Design review of a minibinder against trafficking protein particle complex subunit 2-like protein

The target was trafficking protein particle complex subunit 2-like protein from Arthropoda, with this sequence: MAACISIIAKNNSPLYIATADLDKEIELQYRVNASLDVVEEKCLQKQTPDSRDLYLGLLYATETYKIYGYVTNTKVKFIIIIDSSNTSFRENEVRTMFRNLHNLYSDAVCNPFYIPGEQLTSKNFDKNVRSIINGM

Its binding site was mostly a helical surface, bordered by strand and loop residues. The starting design was a minibinder of 66 residues: SRREEELERMFEKIDKMAKSLSEEARKEVDKFKKLIKKHAKNEKRLRSIFRWVVRLLPQYIRRRQQ

Modelled complex:
Amino acid sequence: MAACISIIAKNNSPLYIATADLDKEIELQYRVNASLDVVEEKCLQKQTPDSRDLYLGLLYATETYKIYGYVTNTKVKFIIIIDSSNTSFRENEVRTMFRNLHNLYSDAVCNPFYIPGEQLTSKNFDKNVRSIINGM
Amino acid sequence: SRREEELERMFEKIDKMAKSLSEEARKEVDKFKKLIKKHAKNEKRLRSIFRWVVRLLPQYIRRRQQ
Repeated sequence: MAACISIIAKNNSPLYIATADLDKEIELQYRVNASLDVVEEKCLQKQTPDSRDLYLGLLYATETYKIYGYVTNTKVKFIIIIDSSNTSFRENEVRTMFRNLHNLYSDAVCNPFYIPGEQLTSKNFDKNVRSIINGM
Repeated sequence: SRREEELERMFEKIDKMAKSLSEEARKEVDKFKKLIKKHAKNEKRLRSIFRWVVRLLPQYIRRRQQ
């Protein structure tokens, strides 16, 4: 089970956040915001490798959380936070979560009524992202 | 001092946005203020966190009231 999933626009404005535990959301918002500095650093260090691997890997970790990053070709950022105590989560599972999230995001923004840069507020989108959080 | 004034303005805006919250939810806003104070190391970080708060706080408040 993931602790948090977030989607961030190119200009670092938050488009979406979902947390598994509402009592942890304040800290997790901060953790996502802080991770964007690391995303920017990793993007500057990358000579554009082949665009086939958008996964940035582990951005940083605390005693409680591991924060993973992924950046689309349009510079939209995805952040997934895993509880550090969850030792059964391996990197290929995180990659699968990002791939599923990217598919959900693409479907949501292909809606002709969606305005780029706006928050993602669809109930169906939120339901599907929470399925990723729960490992379904 | 300029940083202190900017921080106080940000807290005033957060308080205004959150004035309809229950006591329990106000405690969560107070935790958020402490987080901003503790972890905002420079002006760039402070402005980034503030933009996030303004955009995300209404949704957070709605979820806390449900």

All structures and binding outcomes described here were computed, not measured. The site's helical stretch ran from target L22 to D37, beside I8 and I17 in strands and N11, N12, P14 and Q119 in loops. The binder faced it with helices 2 and 3. Each step was made on, and compared with, the parent sequence, meaning the best design up to that point.

The first step was F32W+Y60H. In helix 2, F32 had rested on target I26, while Y60 in helix 3 lay against target L22, E25 and I26. The pair left the binder's predicted hold on the target far tighter and became the parent sequence. W32 spread across target I26, Q29 and Y30, and H60 stayed on L22 and I26 while hydrogen bonding to E25. Both the broader ring and the polar partner for the carboxylate may have helped, though this step could not separate them.

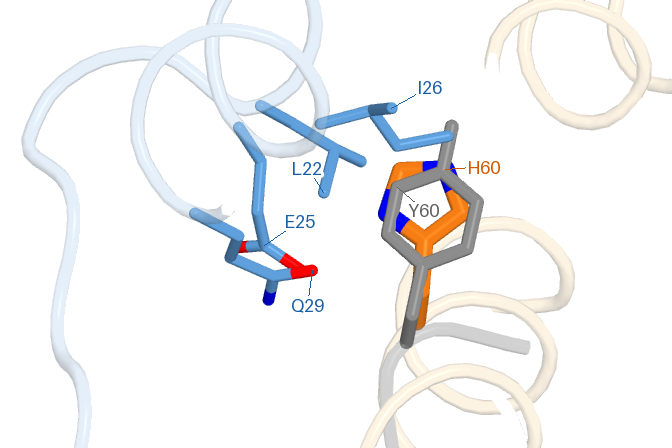
Y60H beside target L22, E25, I26 and Q29, with the old side chain gray, the new one orange and target residues blue. Each close-up shows one of several predicted models, with close polar atoms joined by dashes; the text goes by what most predictions agree on, which may be fewer bonds.

L56V changed a helix 3 leucine that touched target P14 and Q29. My read of the prediction was a probable loss in affinity, and the edit was dropped. V56 reached only Q29, and binder W52 lost its hydrogen bond to the target N12 backbone. Valine, shorter and less suited to helices, probably filled the space less well.

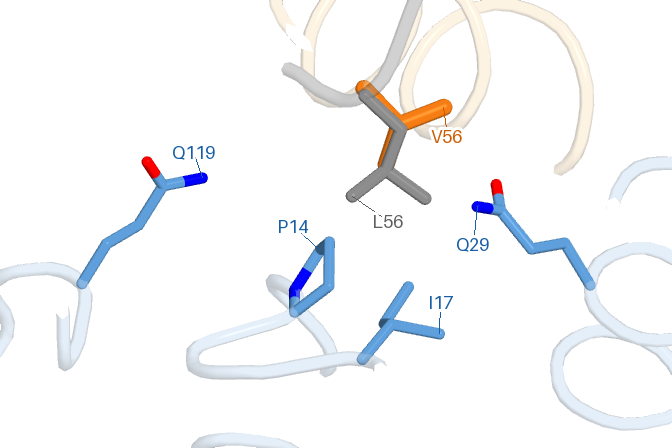
L56V with target P14, I17, Q29 and Q119.

A25N replaced a helix 2 alanine that had no consistent contact with the target. Per the model, it probably enhanced recognition, and it joined the parent sequence. N25 settled against target I26, as did binder L21 in the nearby loop, suggesting a benefit from covering that hydrophobic side chain more fully.

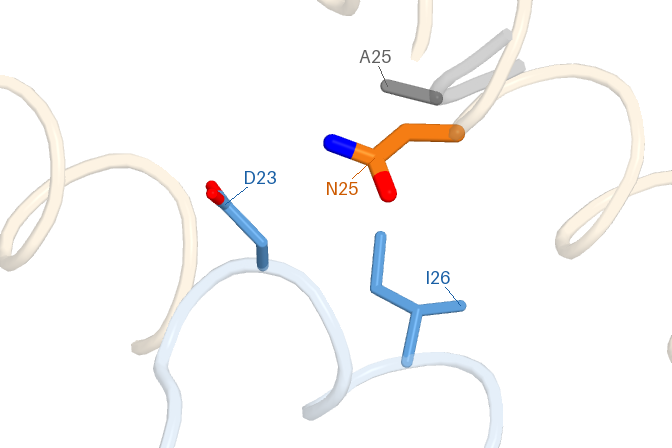
A25N near target D23 and I26, with the old binder overlaid on the new pose.

W32L+R63N changed the tryptophan, now lying on target Q29, Y30 and N33, and a helix 3 arginine paired with target E25. The modelled hold became far looser, so neither edit was kept. L32 touched only target I26, N63 met L22 without a salt bridge, and binder L21 and N25 came off I26. Lost ring surface and lost charge pairing were both plausible causes.

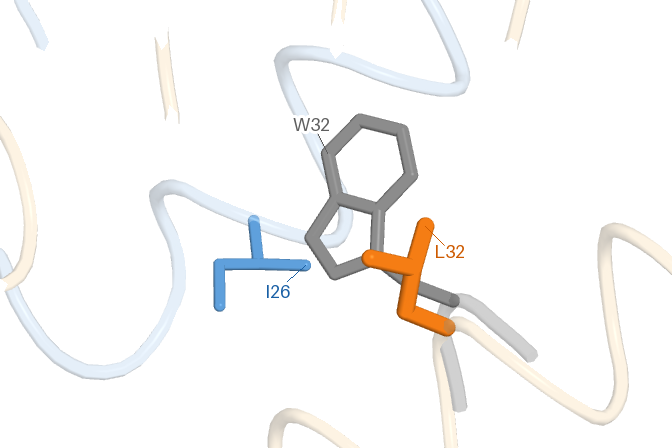
W32L near target I26, with the old binder overlaid on the new pose.

L56V was then tried on the parent sequence carrying N25, where the leucine still met target P14 and Q29. I read the computed result as a probable loss in affinity. Valine again kept only Q29, and new contacts from binder R55 to target P14 apparently did not compensate. Leucine stayed.

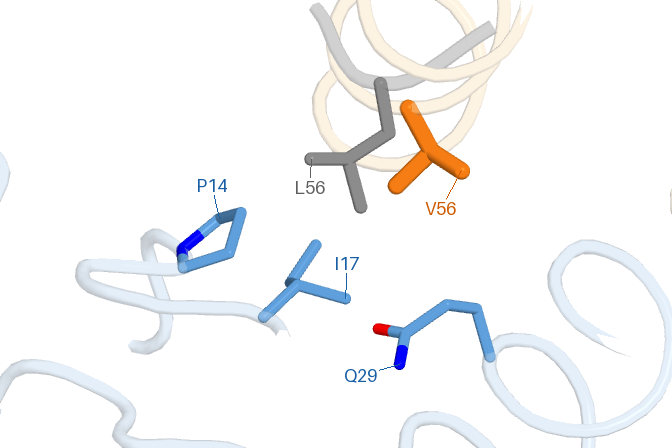
L56V with target P14, I17 and Q29.

H60V replaced the histidine that lay on target L22 and I26 and hydrogen bonded to E25. Per the model, it probably impaired recognition severely, and it was set aside. V60 touched target E25 and I26, but neither it nor binder R64 reached L22. A small nonpolar side chain seemed to lack both the reach and the hydrogen bonding useful here.

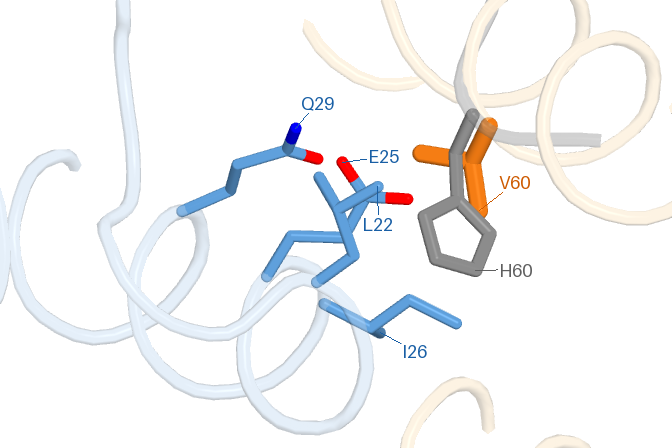
H60V with target L22, E25, I26 and Q29.

W52L changed the helix 3 tryptophan that sat among target I8, P14, I17, V32, N33 and L36 and hydrogen bonded to the N12 backbone. It left the predicted hold far looser and was discarded. The variant could not be placed reliably on the target, so its contacts were unknown. Leucine presumably underfilled this largely hydrophobic pocket, and its side chain could donate no hydrogen bond.

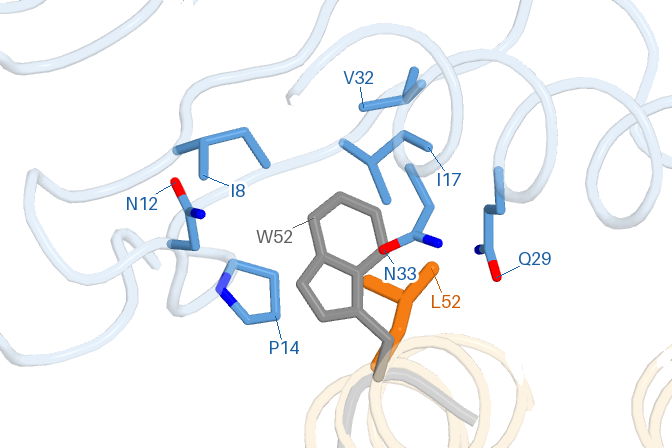
W52L with target I8, N12, P14, I17, Q29, V32 and N33.

W32F+R64K altered the tryptophan on target Q29, Y30 and N33, along with a helix 3 arginine that touched target L22 and paired with D23. My read was probably a large loss in predicted affinity, and the parent sequence stood. K64 preserved the arginine's contacts, whereas F32 lay on target I26 and Q29, short of Y30 and N33. Binder L21, N25 and E28 also left I26. The smaller ring looked the likelier cause, although the pair alone could not establish that.

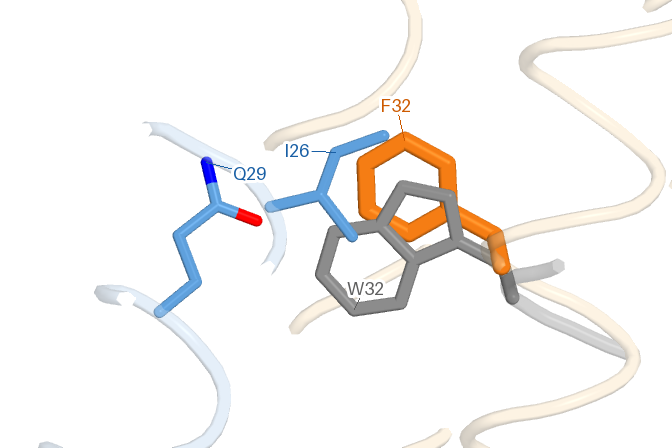
W32F near target I26 and Q29, with the old binder overlaid on the new pose.

E28R reversed the charge of a helix 2 glutamate that touched target I26 and the similarly charged E27. Per the model, recognition was probably much impaired, so the glutamate stayed. R28 formed a salt bridge with target E25, but the binder shifted, and its L21, N25 and V29 all lost target I26. The new charge pair apparently did not repay that disturbed packing.

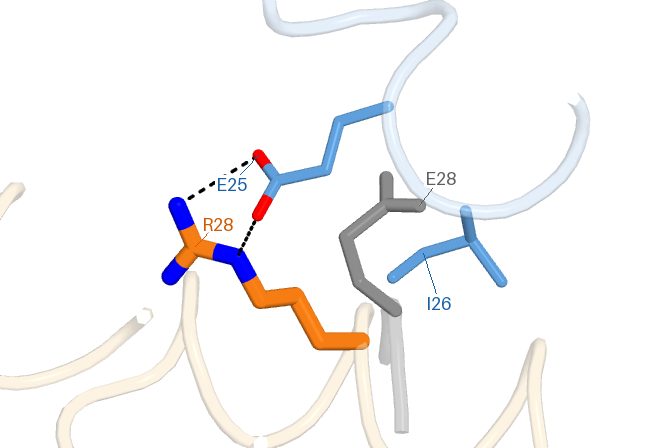
E28R near target E25 and I26, with the old binder overlaid on the new pose.

R45Y replaced a helix 3 arginine that paired with target D37 and hydrogen bonded to the side chain and backbone of N33. The computed hold was far looser, and the edit was not kept. No dependable binding arrangement emerged. Tyrosine has neither arginine's positive charge nor its spread of hydrogen bond donors, which likely made it a poor match for this polar patch.

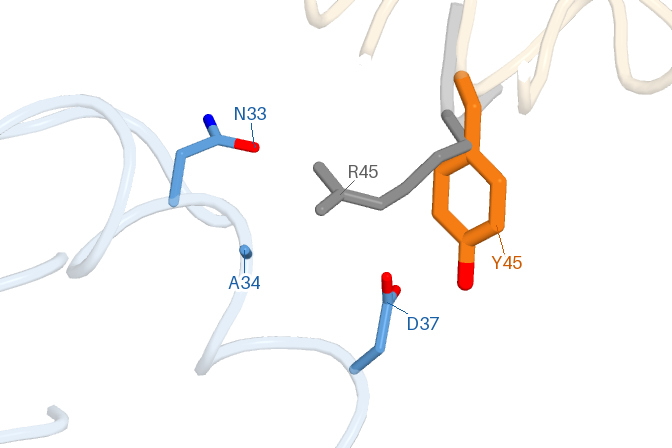
R45Y near target N33, A34 and D37, with the variant overlaid on the earlier design's pose.

R64K was next made alone, at the arginine contacting target L22 and D23. I read it as probably no real difference in predicted affinity, and arginine was retained. Lysine kept both the packing and the salt bridge, so either positive residue seemed adequate. This also pointed to W32F as the main liability in the earlier pair.

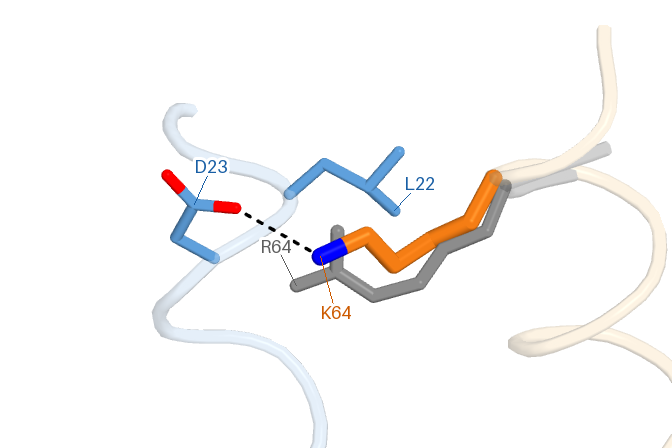
R64K with target L22 and D23.

S48Q lengthened a helix 3 serine that only grazed target N12. Per the model, it probably enhanced recognition, and it entered the parent sequence. Q48 lay against target N12 and hydrogen bonded to it and to the N11 backbone. Elsewhere, binder L35 reached target A34 and binder H39 bonded to target D37. The longer amide apparently spanned a gap to the loop that serine could not.

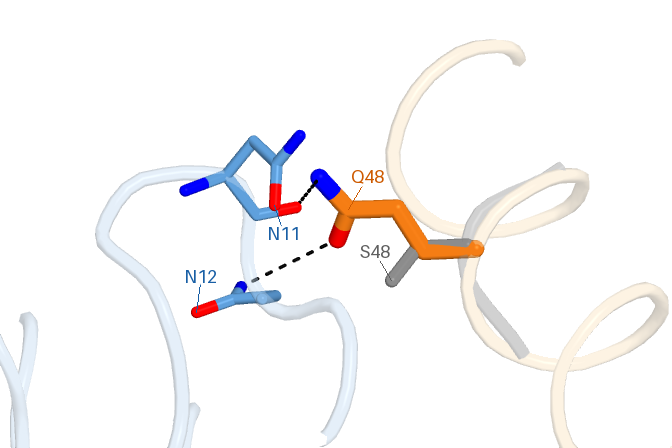
S48Q with target N11 and N12.

K31D reversed the charge of a helix 2 lysine resting on target Y30, close to the positive R31. It left the predicted hold about as it was and was not adopted. D31 still touched Y30 but formed no salt bridge with target R31, suggesting that charge mattered little here.

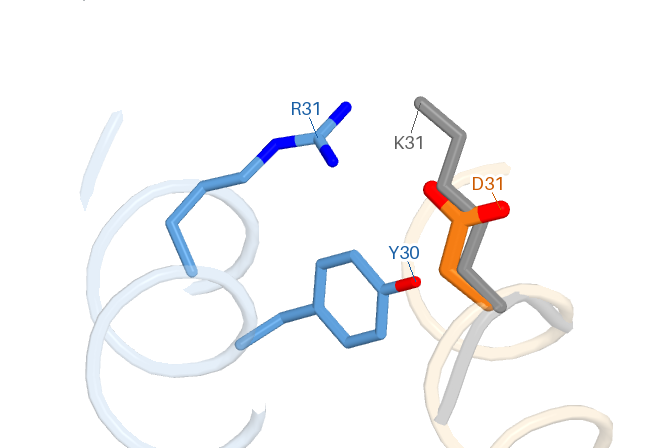
K31D with target Y30 and R31.

L56V was made on the parent sequence carrying Q48, where the leucine touched target E25, I26 and Q29. My read was a probable drop in computed affinity, and leucine remained. V56 retained only Q29, while binder L35 and H39 lost target A34 and D37, respectively. Reduced reach was again a reasonable explanation.

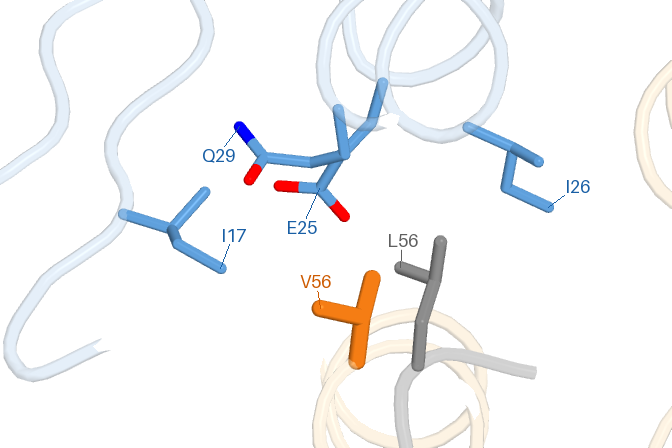
L56V with target I17, E25, I26 and Q29.

V54M+L56V combined an edit at a helix 3 valine lacking stable target contact with the shortening of the leucine on target E25, I26 and Q29. Per the model, the pair probably impaired recognition, and it was dropped. M54 found no lasting partner, V56 met only Q29, and binder Q48 lost its bond to the target N11 backbone. The result resembled L56V alone, with no sign of compensation from methionine.

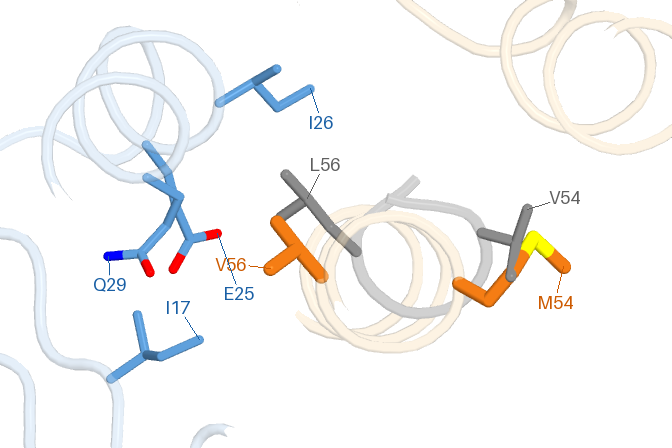
V54M+L56V with target I17, E25, I26 and Q29.

N25Q extended the asparagine that rested on target I26. The modelled hold was essentially unchanged, so asparagine stayed. Q25 kept I26 and added a hydrogen bond to the target D23 backbone, while binder V29 took up contact with I26 and binder L21 gave it up. These small gains and losses may have cancelled.

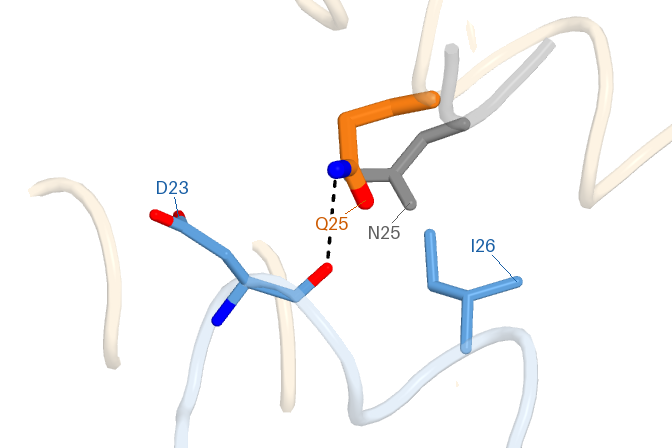
N25Q with target D23 and I26.

E28I+L56V changed the glutamate beside target E27 and the leucine on target E25, I26 and Q29. My read of the prediction was probably no real difference in affinity, and neither edit was carried forward. I28 lay across target I26, E27 and Y30, while V56 again touched only Q29. Since L56V alone had been unfavorable, isoleucine may have offset it through added packing or removal of a repelling charge, but E28I was never tested alone.

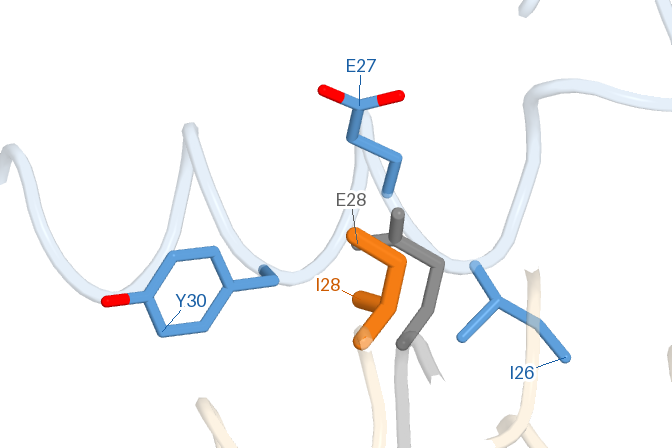
E28I with target I26, E27 and Y30.

L21M+L35Y replaced the loop leucine on target I26 and a helix 2 leucine on target Y30 and A34. Per the model, recognition probably suffered greatly, and both leucines were retained. M21 made no persistent contact, Y35 lay on target I26, E27 and Y30, and the binder moved, drawing its N25 off I26. The bulky tyrosine may have forced that movement, though the methionine could also have contributed.

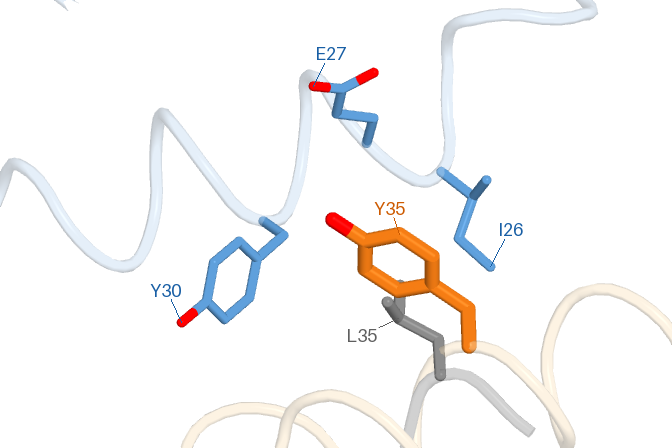
L35Y near target I26, E27 and Y30, with the old binder overlaid on the new pose.

R55Y changed a helix 3 arginine that leaned on target Q119. It left the expected hold much as it was and was not taken up. Y55 hydrogen bonded to the same loop residue, so one modest interaction seemed to have replaced another.

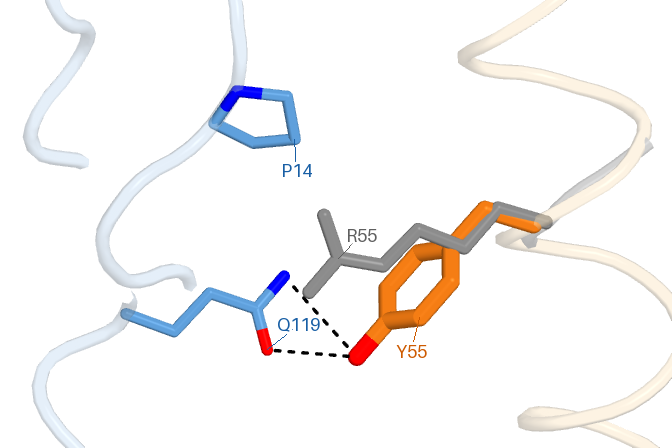
R55Y with target P14 and Q119.

The best design overall was A25N+F32W+S48Q+Y60H, which had a confidently modelled interface and was predicted to bind far better than the start. Its sequence was: SRREEELERMFEKIDKMAKSLSEENRKEVDKWKKLIKKHAKNEKRLRQIFRWVVRLLPQHIRRRQQ

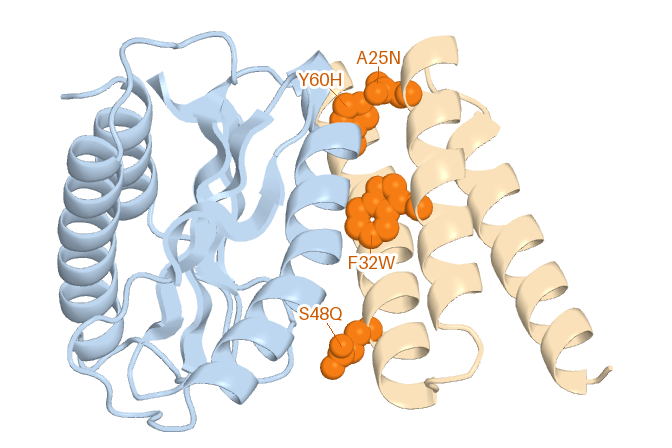
The whole final complex, with the target pale blue, the binder pale orange and side chains that differ from the start as orange spheres.

Taken together, the predictions favored a binder anchored by tryptophan at position 52, in the pocket around target I8, P14, I17 and V32, and by arginine at 45, against target N33 and D37. They also favored tryptophan at 32 across target Q29, Y30 and N33, glutamine at 48 reaching the target's N11 and N12 loop, and leucine over valine at 56. Near the start of the target helix, the preferred binder residues were histidine at 60 to bond with E25, an amide at 25 to cover I26, and arginine or lysine at 64 to pair with D23. Binder R63 paired with target E25, though its contribution was not isolated.

Binder positions 31 and 55 tolerated the substitutions tried. The predictions disfavored smaller side chains at 32, 52, 56 and 60, tyrosine at 45, and edits that shifted the binder and pulled its residues 21 and 25 away from target I26, even when a new salt bridge came in exchange.